Designing a minibinder against a Streptomyces DUF317 domain

The binder covers a patch of β-strands, with an adjoining loop, on a DUF317 domain-containing protein from Streptomyces. The surface mixes alanines and larger hydrophobic residues with several arginines. The binder is a 63-residue miniprotein with three helices. All structures here are computed, and so is every verdict on whether an edit strengthens, weakens or maintains binding; nothing is measured.

Target sequence: MDAPTARNRPPTHPRIPAPPPPARLALRPPSFPPGPVCGAWWPRSDDLEAELPGLAEAFADQKSRVTRIASHRETWSTAPRTLRVPGHTVQAAWLVSGCDPHSIRLFSRNLRRWDLLVIPPDTVDTTAARLMTAAADPTNHLTASALMAAERRRLPGNDTQ

Starting binder sequence: MREFSREELEVLIEAFRMFFGPGVPAEDVIEQYEEALEEGDEEYMDFLEDLMDEYRELRRRRR

Here is the predicted structure of the unmutated complex.
Amino acid sequence: MDAPTARNRPPTHPRIPAPPPPARLALRPPSFPPGPVCGAWWPRSDDLEAELPGLAEAFADQKSRVTRIASHRETWSTAPRTLRVPGHTVQAAWLVSGCDPHSIRLFSRNLRRWDLLVIPPDTVDTTAARLMTAAADPTNHLTASALMAAERRRLPGNDTQ
Amino acid sequence: MREFSREELEVLIEAFRMFFGPGVPAEDVIEQYEEALEEGDEEYMDFLEDLMDEYRELRRRRR
């Protein structure tokens, strides 16, 4: 079992890396009228290639499989045109001005679309939880950027009382 | 891998603006197309064609 084999040698002493954790995602229940976002996603990094597979798994139902995305170029460390997720590929449209830098749009093959608030990965846990709750609230009519701005107004920038 | 005509590129720019925002610069659309074409990225070229087709269908239905 504990042979002194070289590290990372497959099959002699398998140390299987833990699977990636599930996407931190909150979706609005099906309701009407629709809001500017239907939920929030809190990625663990700014590397979309690393983060998208977990998000795509949340939509793995064949009716909801994500095949295309549109996102703001500046949100992510890279901007690949094609991203690999388990079982298929996802094509990206990269946008700059005139779009909400705090959102991502997901598309499925059956033309369904989800607009999600993208919570910055380094957001403090309690703030991220409030943003996820607010974005998934069926009464929300704030855009992704407006949700971020409202949260920033809640937090003192410095040591204030 | 086919090249898009000038008319098709104009449709593509309008499709990006309809689906992703009116502020999308034409040069960003053209650059994405040219890079995908030069690299032989068939999957992305199919995506661009699908966007144009969706745009044309929406324009047709609004009339």
């Amino acid at each position: 079992m504990d042979a002194p084999t070289a590290r990372n040698r497959p099959p002699t002493h398998p140390r299987i890396p833990a699977p990636p954790p599930p996407a931190r995602l909150a979706l609005r229940p099906p309701s009407f009228p629709p809001g500017p976002v239907c939920g929030a996603w809190w990625p663990r990094s700014d590397d979309l290639e690393a983060e998208l597979p977990g998000l795509a798994e949340a939509f793995a139902d064949q009716k909801s499989r994500v095949t295309r995305i549109a996102s703001h170029r500046e949100t992510w460390s890279t901007a690949p045109r094609t991203l690999r997720v388990p079982g298929h590929t996802v094509q990206a449209a990269w946008l700059v001005s005139g779009c909400d830098p705090h959102s991502i749009r997901l598309f499925s093959r059956n033309l369904r679309r989800w607009d999600l608030l993208v919570i910055p990965p380094d957001t403090v846990d309690t703030t991220a939880a409030r943003l996820m709750t607010a974005a998934a609230d069926p009464t929300n009519h704030l855009t992704a950027s407006a949700l971020m701005a409202a949260e920033r107004r809640r937090l003192p920038g410095n040591d204030t009382q | 891998m086919r090249e898009f005509s000038r008319e098709e590129l104009e449709v593509l720019i309008e499709a990006f603006r309809m689906f992703f925002g009116p502020g999308v610069p034409a040069e960003d659309v053209i650059e994405q197309y040219e890079e995908a074409l030069e690299e032989g990225d068939e999957e992305y070229m199919d995506f661009l064609e699908d966007l144009m087709d969706e745009y044309r269908e929406l324009r047709r239905r609004r009339r």

In the starting model, F20 on the binder's first helix rests against target A70, A93 and F107. From the second helix, Q32 hydrogen-bonds to the backbone of target W94. Binder A36, E39, D41 and Y44 surround target R81, and Y44 also bonds to the backbone of target A92. Along the third helix, F47 lies on target Q91 and A93, while E43 and E54 form salt bridges with target R84 and R68, respectively.

Each trial edits the reference, meaning the best design so far, and is compared with it. The starting design is the first reference.

The first trial is A36M, and the binder's predicted binding to the target drops sharply. A36, on the second helix, sits against target R81. With methionine there, the model finds no reliable placement for the binder, so there are no new contacts to inspect. The longer side chain probably crowds a spot where a methyl group fits. The edit is discarded.

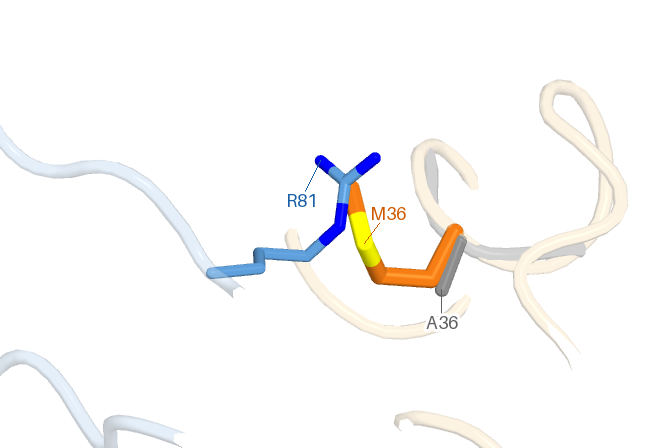
A36M beside target R81, with the variant laid onto the earlier pose; in the close-ups the old side chain is gray, the new one orange and target residues blue. Only one of the repeated predictions is pictured each time, with dashes for its possible hydrogen bonds; the text goes by what most predictions agree on, which may be fewer bonds.

In the E39R variant, the binder's modelled hold on the target is much weaker. E39, at the end of the second helix, forms a salt bridge with target R81. Arginine puts a positive charge next to another, and repulsion may be why the binding position becomes uncertain. The reference keeps E39.

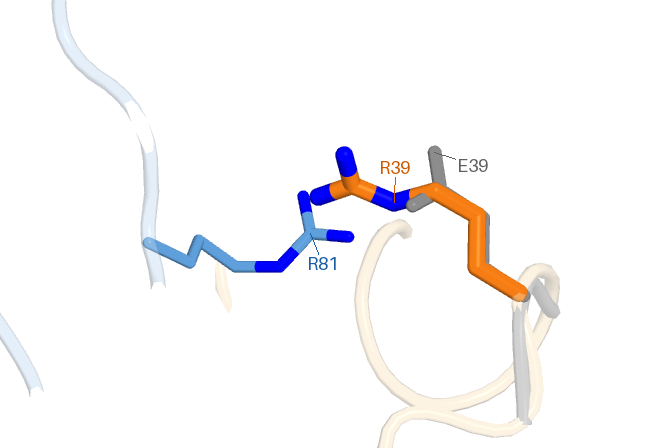
E39R near target R81, with the variant laid onto the earlier pose.

According to the structural model, D41N greatly decreases binding to the target. D41 lies in the loop between the second and third helices and also pairs with target R81. Asparagine is nearly the same size but neutral, and it leaves the complex without a dependable arrangement. This suggests that the charge matters here, although the loop's shape could also suffer. D41 stays.

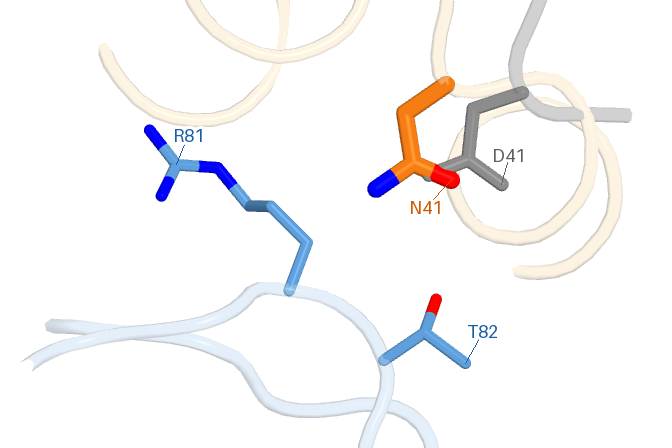
D41N with target R81 and T82.

Given E49L and D50E together, predicted binding rises. Both positions are on the third helix, and neither touches the target consistently before or after, so the contacts do not explain the gain. Leucine and glutamate are good helix formers, whereas aspartate is a poor one, so the helix may be steadier. Neither edit can be credited alone, and both enter the reference.

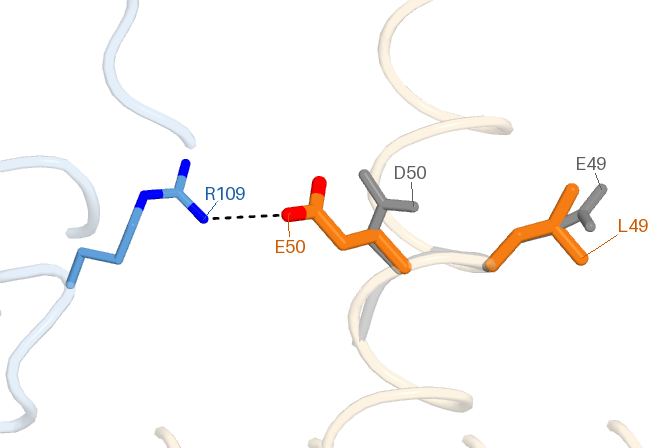
E49L and D50E with target R109, the old binder laid onto the new pose.

In the variant with E39Q and E50Y, the computed hold on the target is far weaker. The binder settles in a different position: Q39 lies against target P34, giving up the salt bridge to R81, and Y50 meets target G98, where E50 had no lasting partner. The pair removes negative charge and adds a bulky ring, and either change could be responsible. Neither is kept.

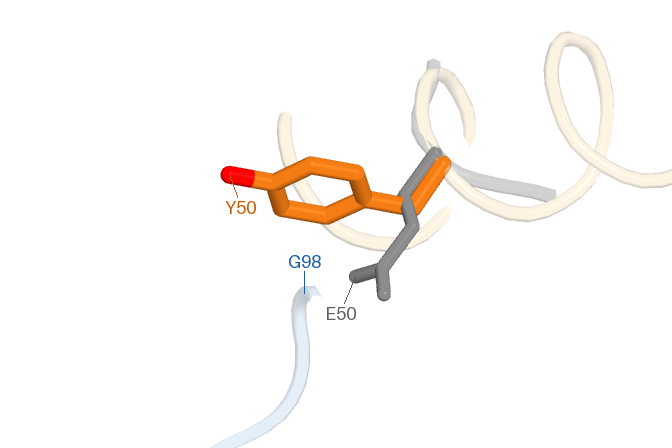
E50Y with target G98, the old binder laid onto the new pose.

According to the model, F19Q greatly increases binding. F19, on the first helix, leans on target L111, whereas Q19 lies along target R68 and hydrogen-bonds to it. Salt bridges also appear elsewhere, from binder E35 to target R73 and from binder E50 to target R68. A polar side chain suits an arginine neighbour, but shedding the large ring may itself let the binder seat better. Q19 joins the reference.

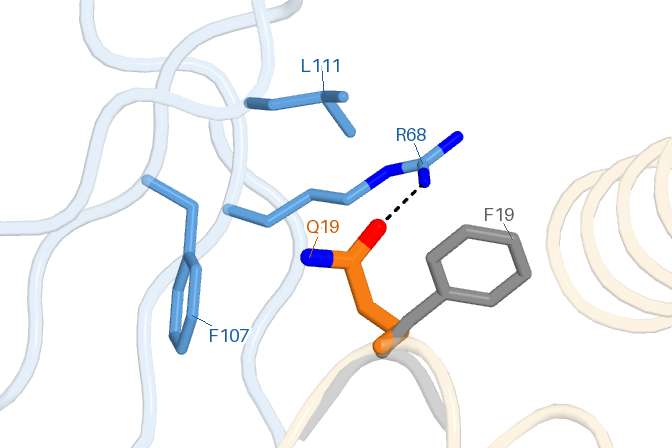
F19Q among target R68, F107 and L111.

Binding is predicted to rise with Q32N. In the reference, Q32 on the second helix touches target A93 and W94 and bonds to the W94 backbone. Asparagine, shorter by a methylene, retains the bond and the contact with W94. Binder P25 now meets target G98, D28 meets V96, and Y44 rests against A92. Making the same bond with a shorter side chain plausibly draws the surfaces closer. N32 is carried forward.

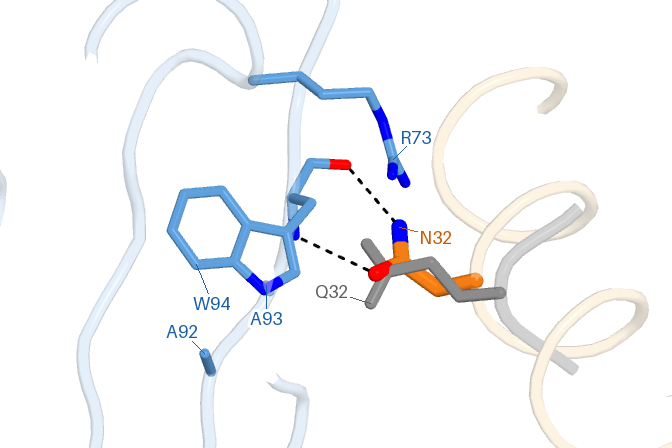
Q32N with target R73, A92, A93 and W94.

In the E39D variant, the modelled hold is essentially unchanged. Aspartate preserves the salt bridge to target R81 and also nestles against that side chain. Either length of acid seems able to reach, and with no clear gain the reference retains E39.

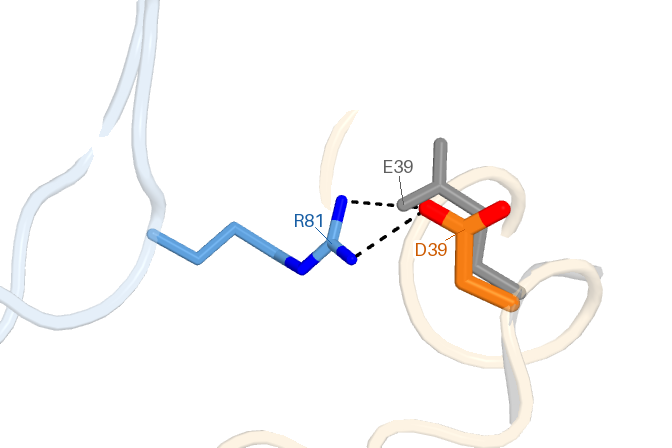
E39D next to target R81.

The model indicates that R63Q leaves binding more or less unaffected. This is the binder's C-terminal residue, and neither arginine nor glutamine engages the target steadily. Removing a positive charge away from the interface appears to matter little, and the edit is not adopted.

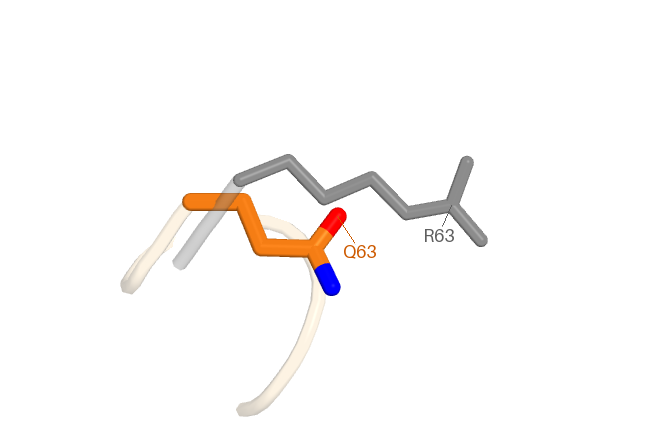
R63Q, with no target residue close enough to be drawn.

With E39T, predicted binding stays about level. Threonine replaces the salt bridge to target R81 with a hydrogen bond, and binder A36 loses its contact with that arginine. In this reference, then, position 39 does not seem to need a charge, perhaps because D41 still supplies one. The earlier E39Q variant differs in carrying E50Y and in lacking Q19 and N32, so it is not a direct comparison. E39 remains.

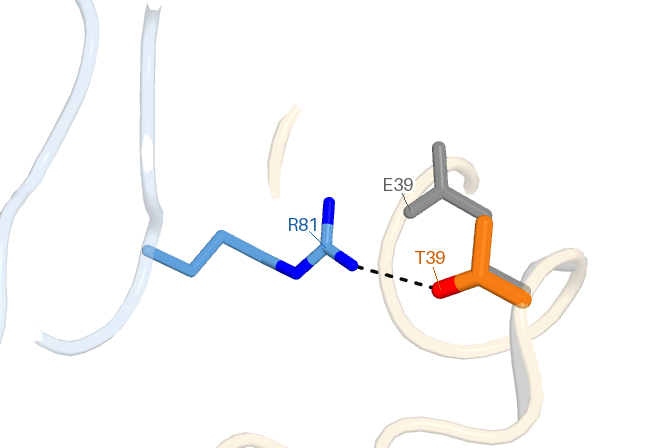
E39T next to target R81.

In the variant combining Q19T and E39D, the expected hold on the target is about the same. D39 again pairs with target R81. T19 only grazes target R68 and F107, and the hydrogen bond made by Q19 is gone. Since E39D alone is neutral, that bond looks dispensable, and the benefit of F19Q may owe more to removing phenylalanine. The reference does not change.

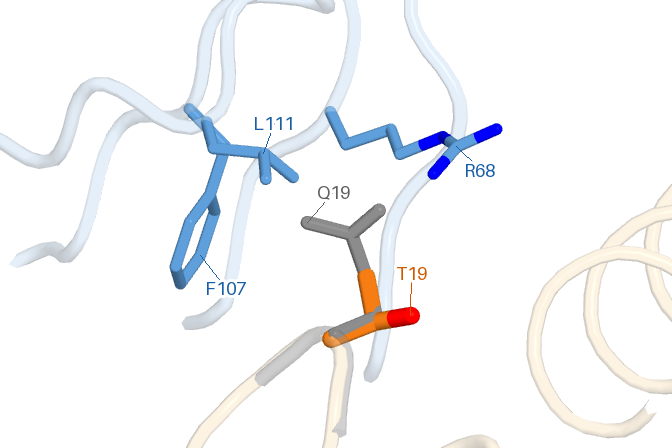
Q19T with target R68, F107 and L111.

According to the structural model, L51E decreases binding substantially. L51, on the third helix, makes only glancing contact with target R68. Glutamate forms a salt bridge with that arginine, but binder E50 loses its own, so one partner simply replaces another. The leucine may help hold the binder's helices together, and a charge in such a sheltered place, close to E50 and E54, could be costly. L51 is retained.

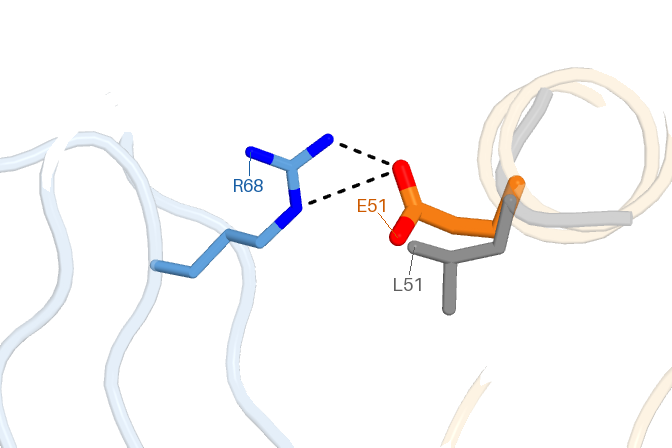
L51E beside target R68.

Given D28Y and E43Y, computed binding falls steeply. D28, early in the second helix, lies against target L95 and V96 and hydrogen-bonds to the backbone of V96 and S97. Y28 instead covers target A93, W94 and L95 and bonds to the W94 backbone. On the third helix, Y43 still touches target T82, but trades the salt bridge with R84 for packing and a hydrogen bond at T89. Binder F16 also parts from target A93, and P25 from S97 and G98. The rings seem to disturb a close fit, though the loss cannot be assigned to either one. Both edits are dropped.

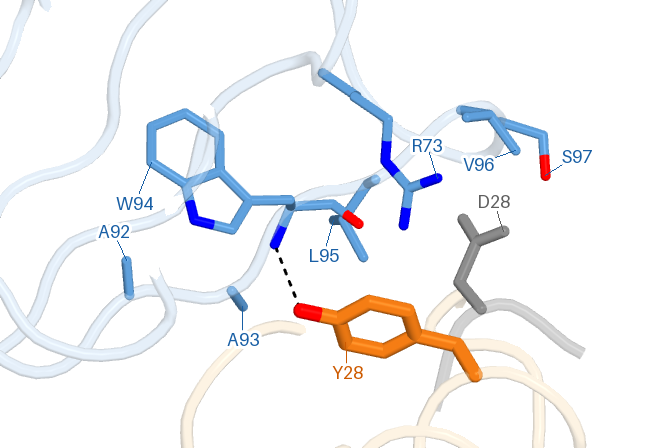
D28Y with target R73, A92, A93, W94, L95, V96 and S97.

In the E50V variant, the predicted hold is little changed. Valine gives up the salt bridge to target R68 and merely brushes it. That bridge appears to add little, possibly because binder E54 can serve the same arginine. The reference keeps E50.

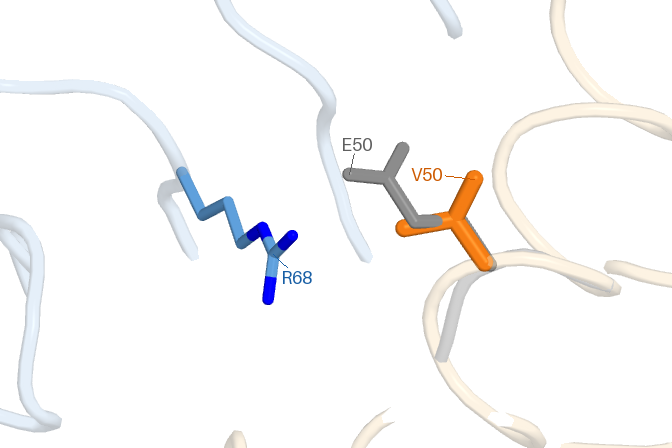
E50V beside target R68.

In the model, M18L with E39D leaves binding about where it is. M18, on the first helix, hardly reaches target L111, while leucine packs against it. D39 maintains the salt bridge to target R81. The added hydrophobic contact brings no evident benefit, perhaps because it lies at the rim of the interface, and neither edit is taken up.

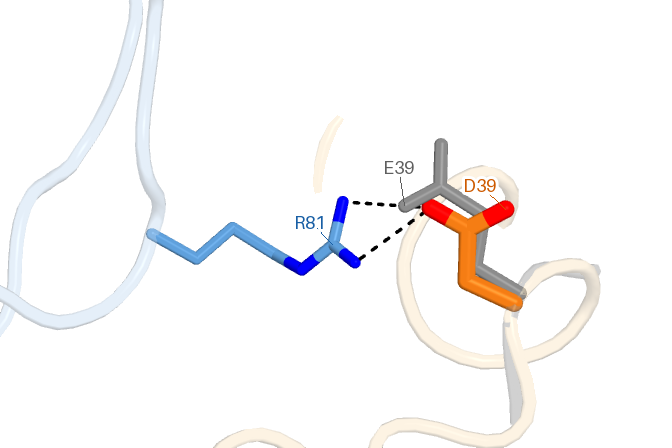
E39D with target R81.

Predicted binding stays roughly level given V11L and Q19T. Position 11, on the first helix, has no persistent target contact with either side chain. T19 once more loses the hydrogen bond to target R68 and only skims R68 and F107, which supports the view that a smaller polar residue suffices. The reference stands.

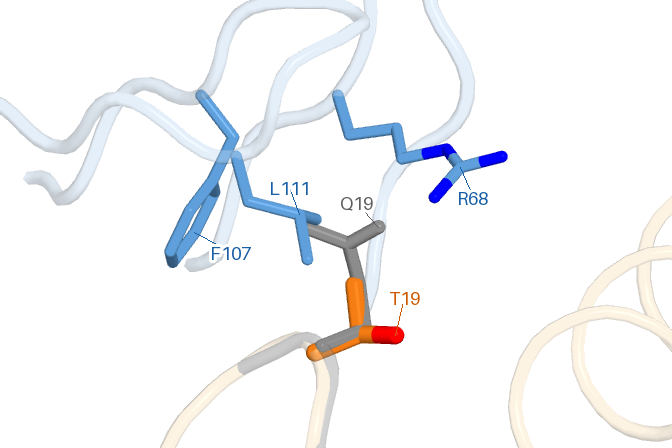
Q19T near target R68, F107 and L111.

In the F47M variant, the modelled hold on the target is weaker. F47, on the third helix, lies against both target R68 and Q91, while methionine reaches only Q91. Binder L51 picks up contact with R68, but E43 loses its contact with target T82. A flat, rigid ring probably fills this space better than a flexible chain, and aromatic rings interact well with arginine. F47 is kept.

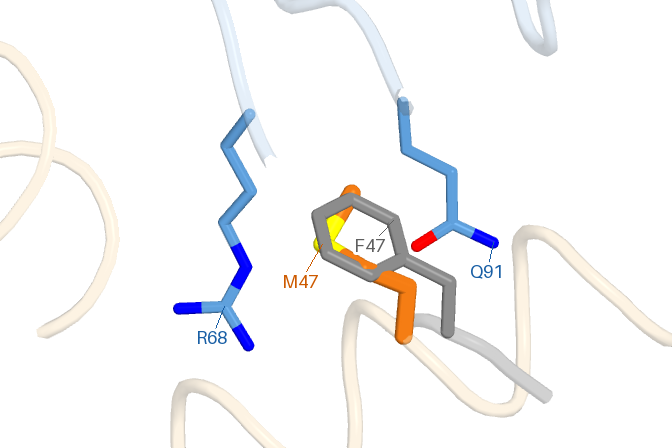
F47M with target R68 and Q91.

The best design overall is the reference reached with Q32N, which carries F19Q, Q32N, E49L and D50E. It is predicted to bind far better than the starting design, and its interface is modelled with confidence.

Final binder sequence: MREFSREELEVLIEAFRMQFGPGVPAEDVIENYEEALEEGDEEYMDFLLELMDEYRELRRRRR

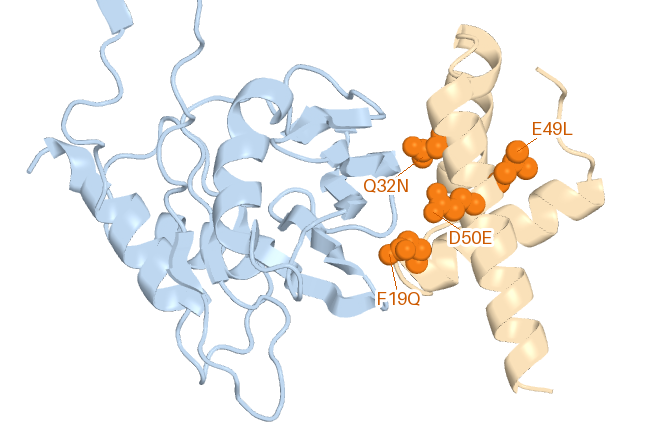
The whole final complex, with the target pale blue, the binder pale orange and side chains that differ from the start as orange spheres.

The predictions favor a binder that fits closely against the strands and offers acidic or polar partners to the surrounding arginines. Binder F16 and F20 cover target A93, with F20 extending to R68, I69, A70 and F107, although neither is varied in these trials. At binder position 47, phenylalanine is preferred to methionine. Binder D28, N32 and Y44 hydrogen-bond to the target backbone between A92 and S97, and at position 32 the shorter amide does better.

Around target R81, the models favor a small residue at binder position 36 and an acid at 41, while 39 accepts glutamate, aspartate or threonine. Near target R68, binder position 19 does well with glutamine and tolerates threonine, and 50 accepts valine in place of glutamate. Binder E35, E43 and E54 complete the charge pairing with target R73, R84 and R68, respectively, though their individual worth is not isolated.

The predictions argue against methionine at binder position 36, a positive charge at 39, a neutral amide at 41, phenylalanine at 19 and an acid in place of L51. They also disfavor the combinations E39Q with E50Y and D28Y with E43Y. A new salt bridge or hydrophobic contact does not by itself improve predicted binding, and the edits at the interface that do help use smaller side chains that let other parts of the binder reach the target.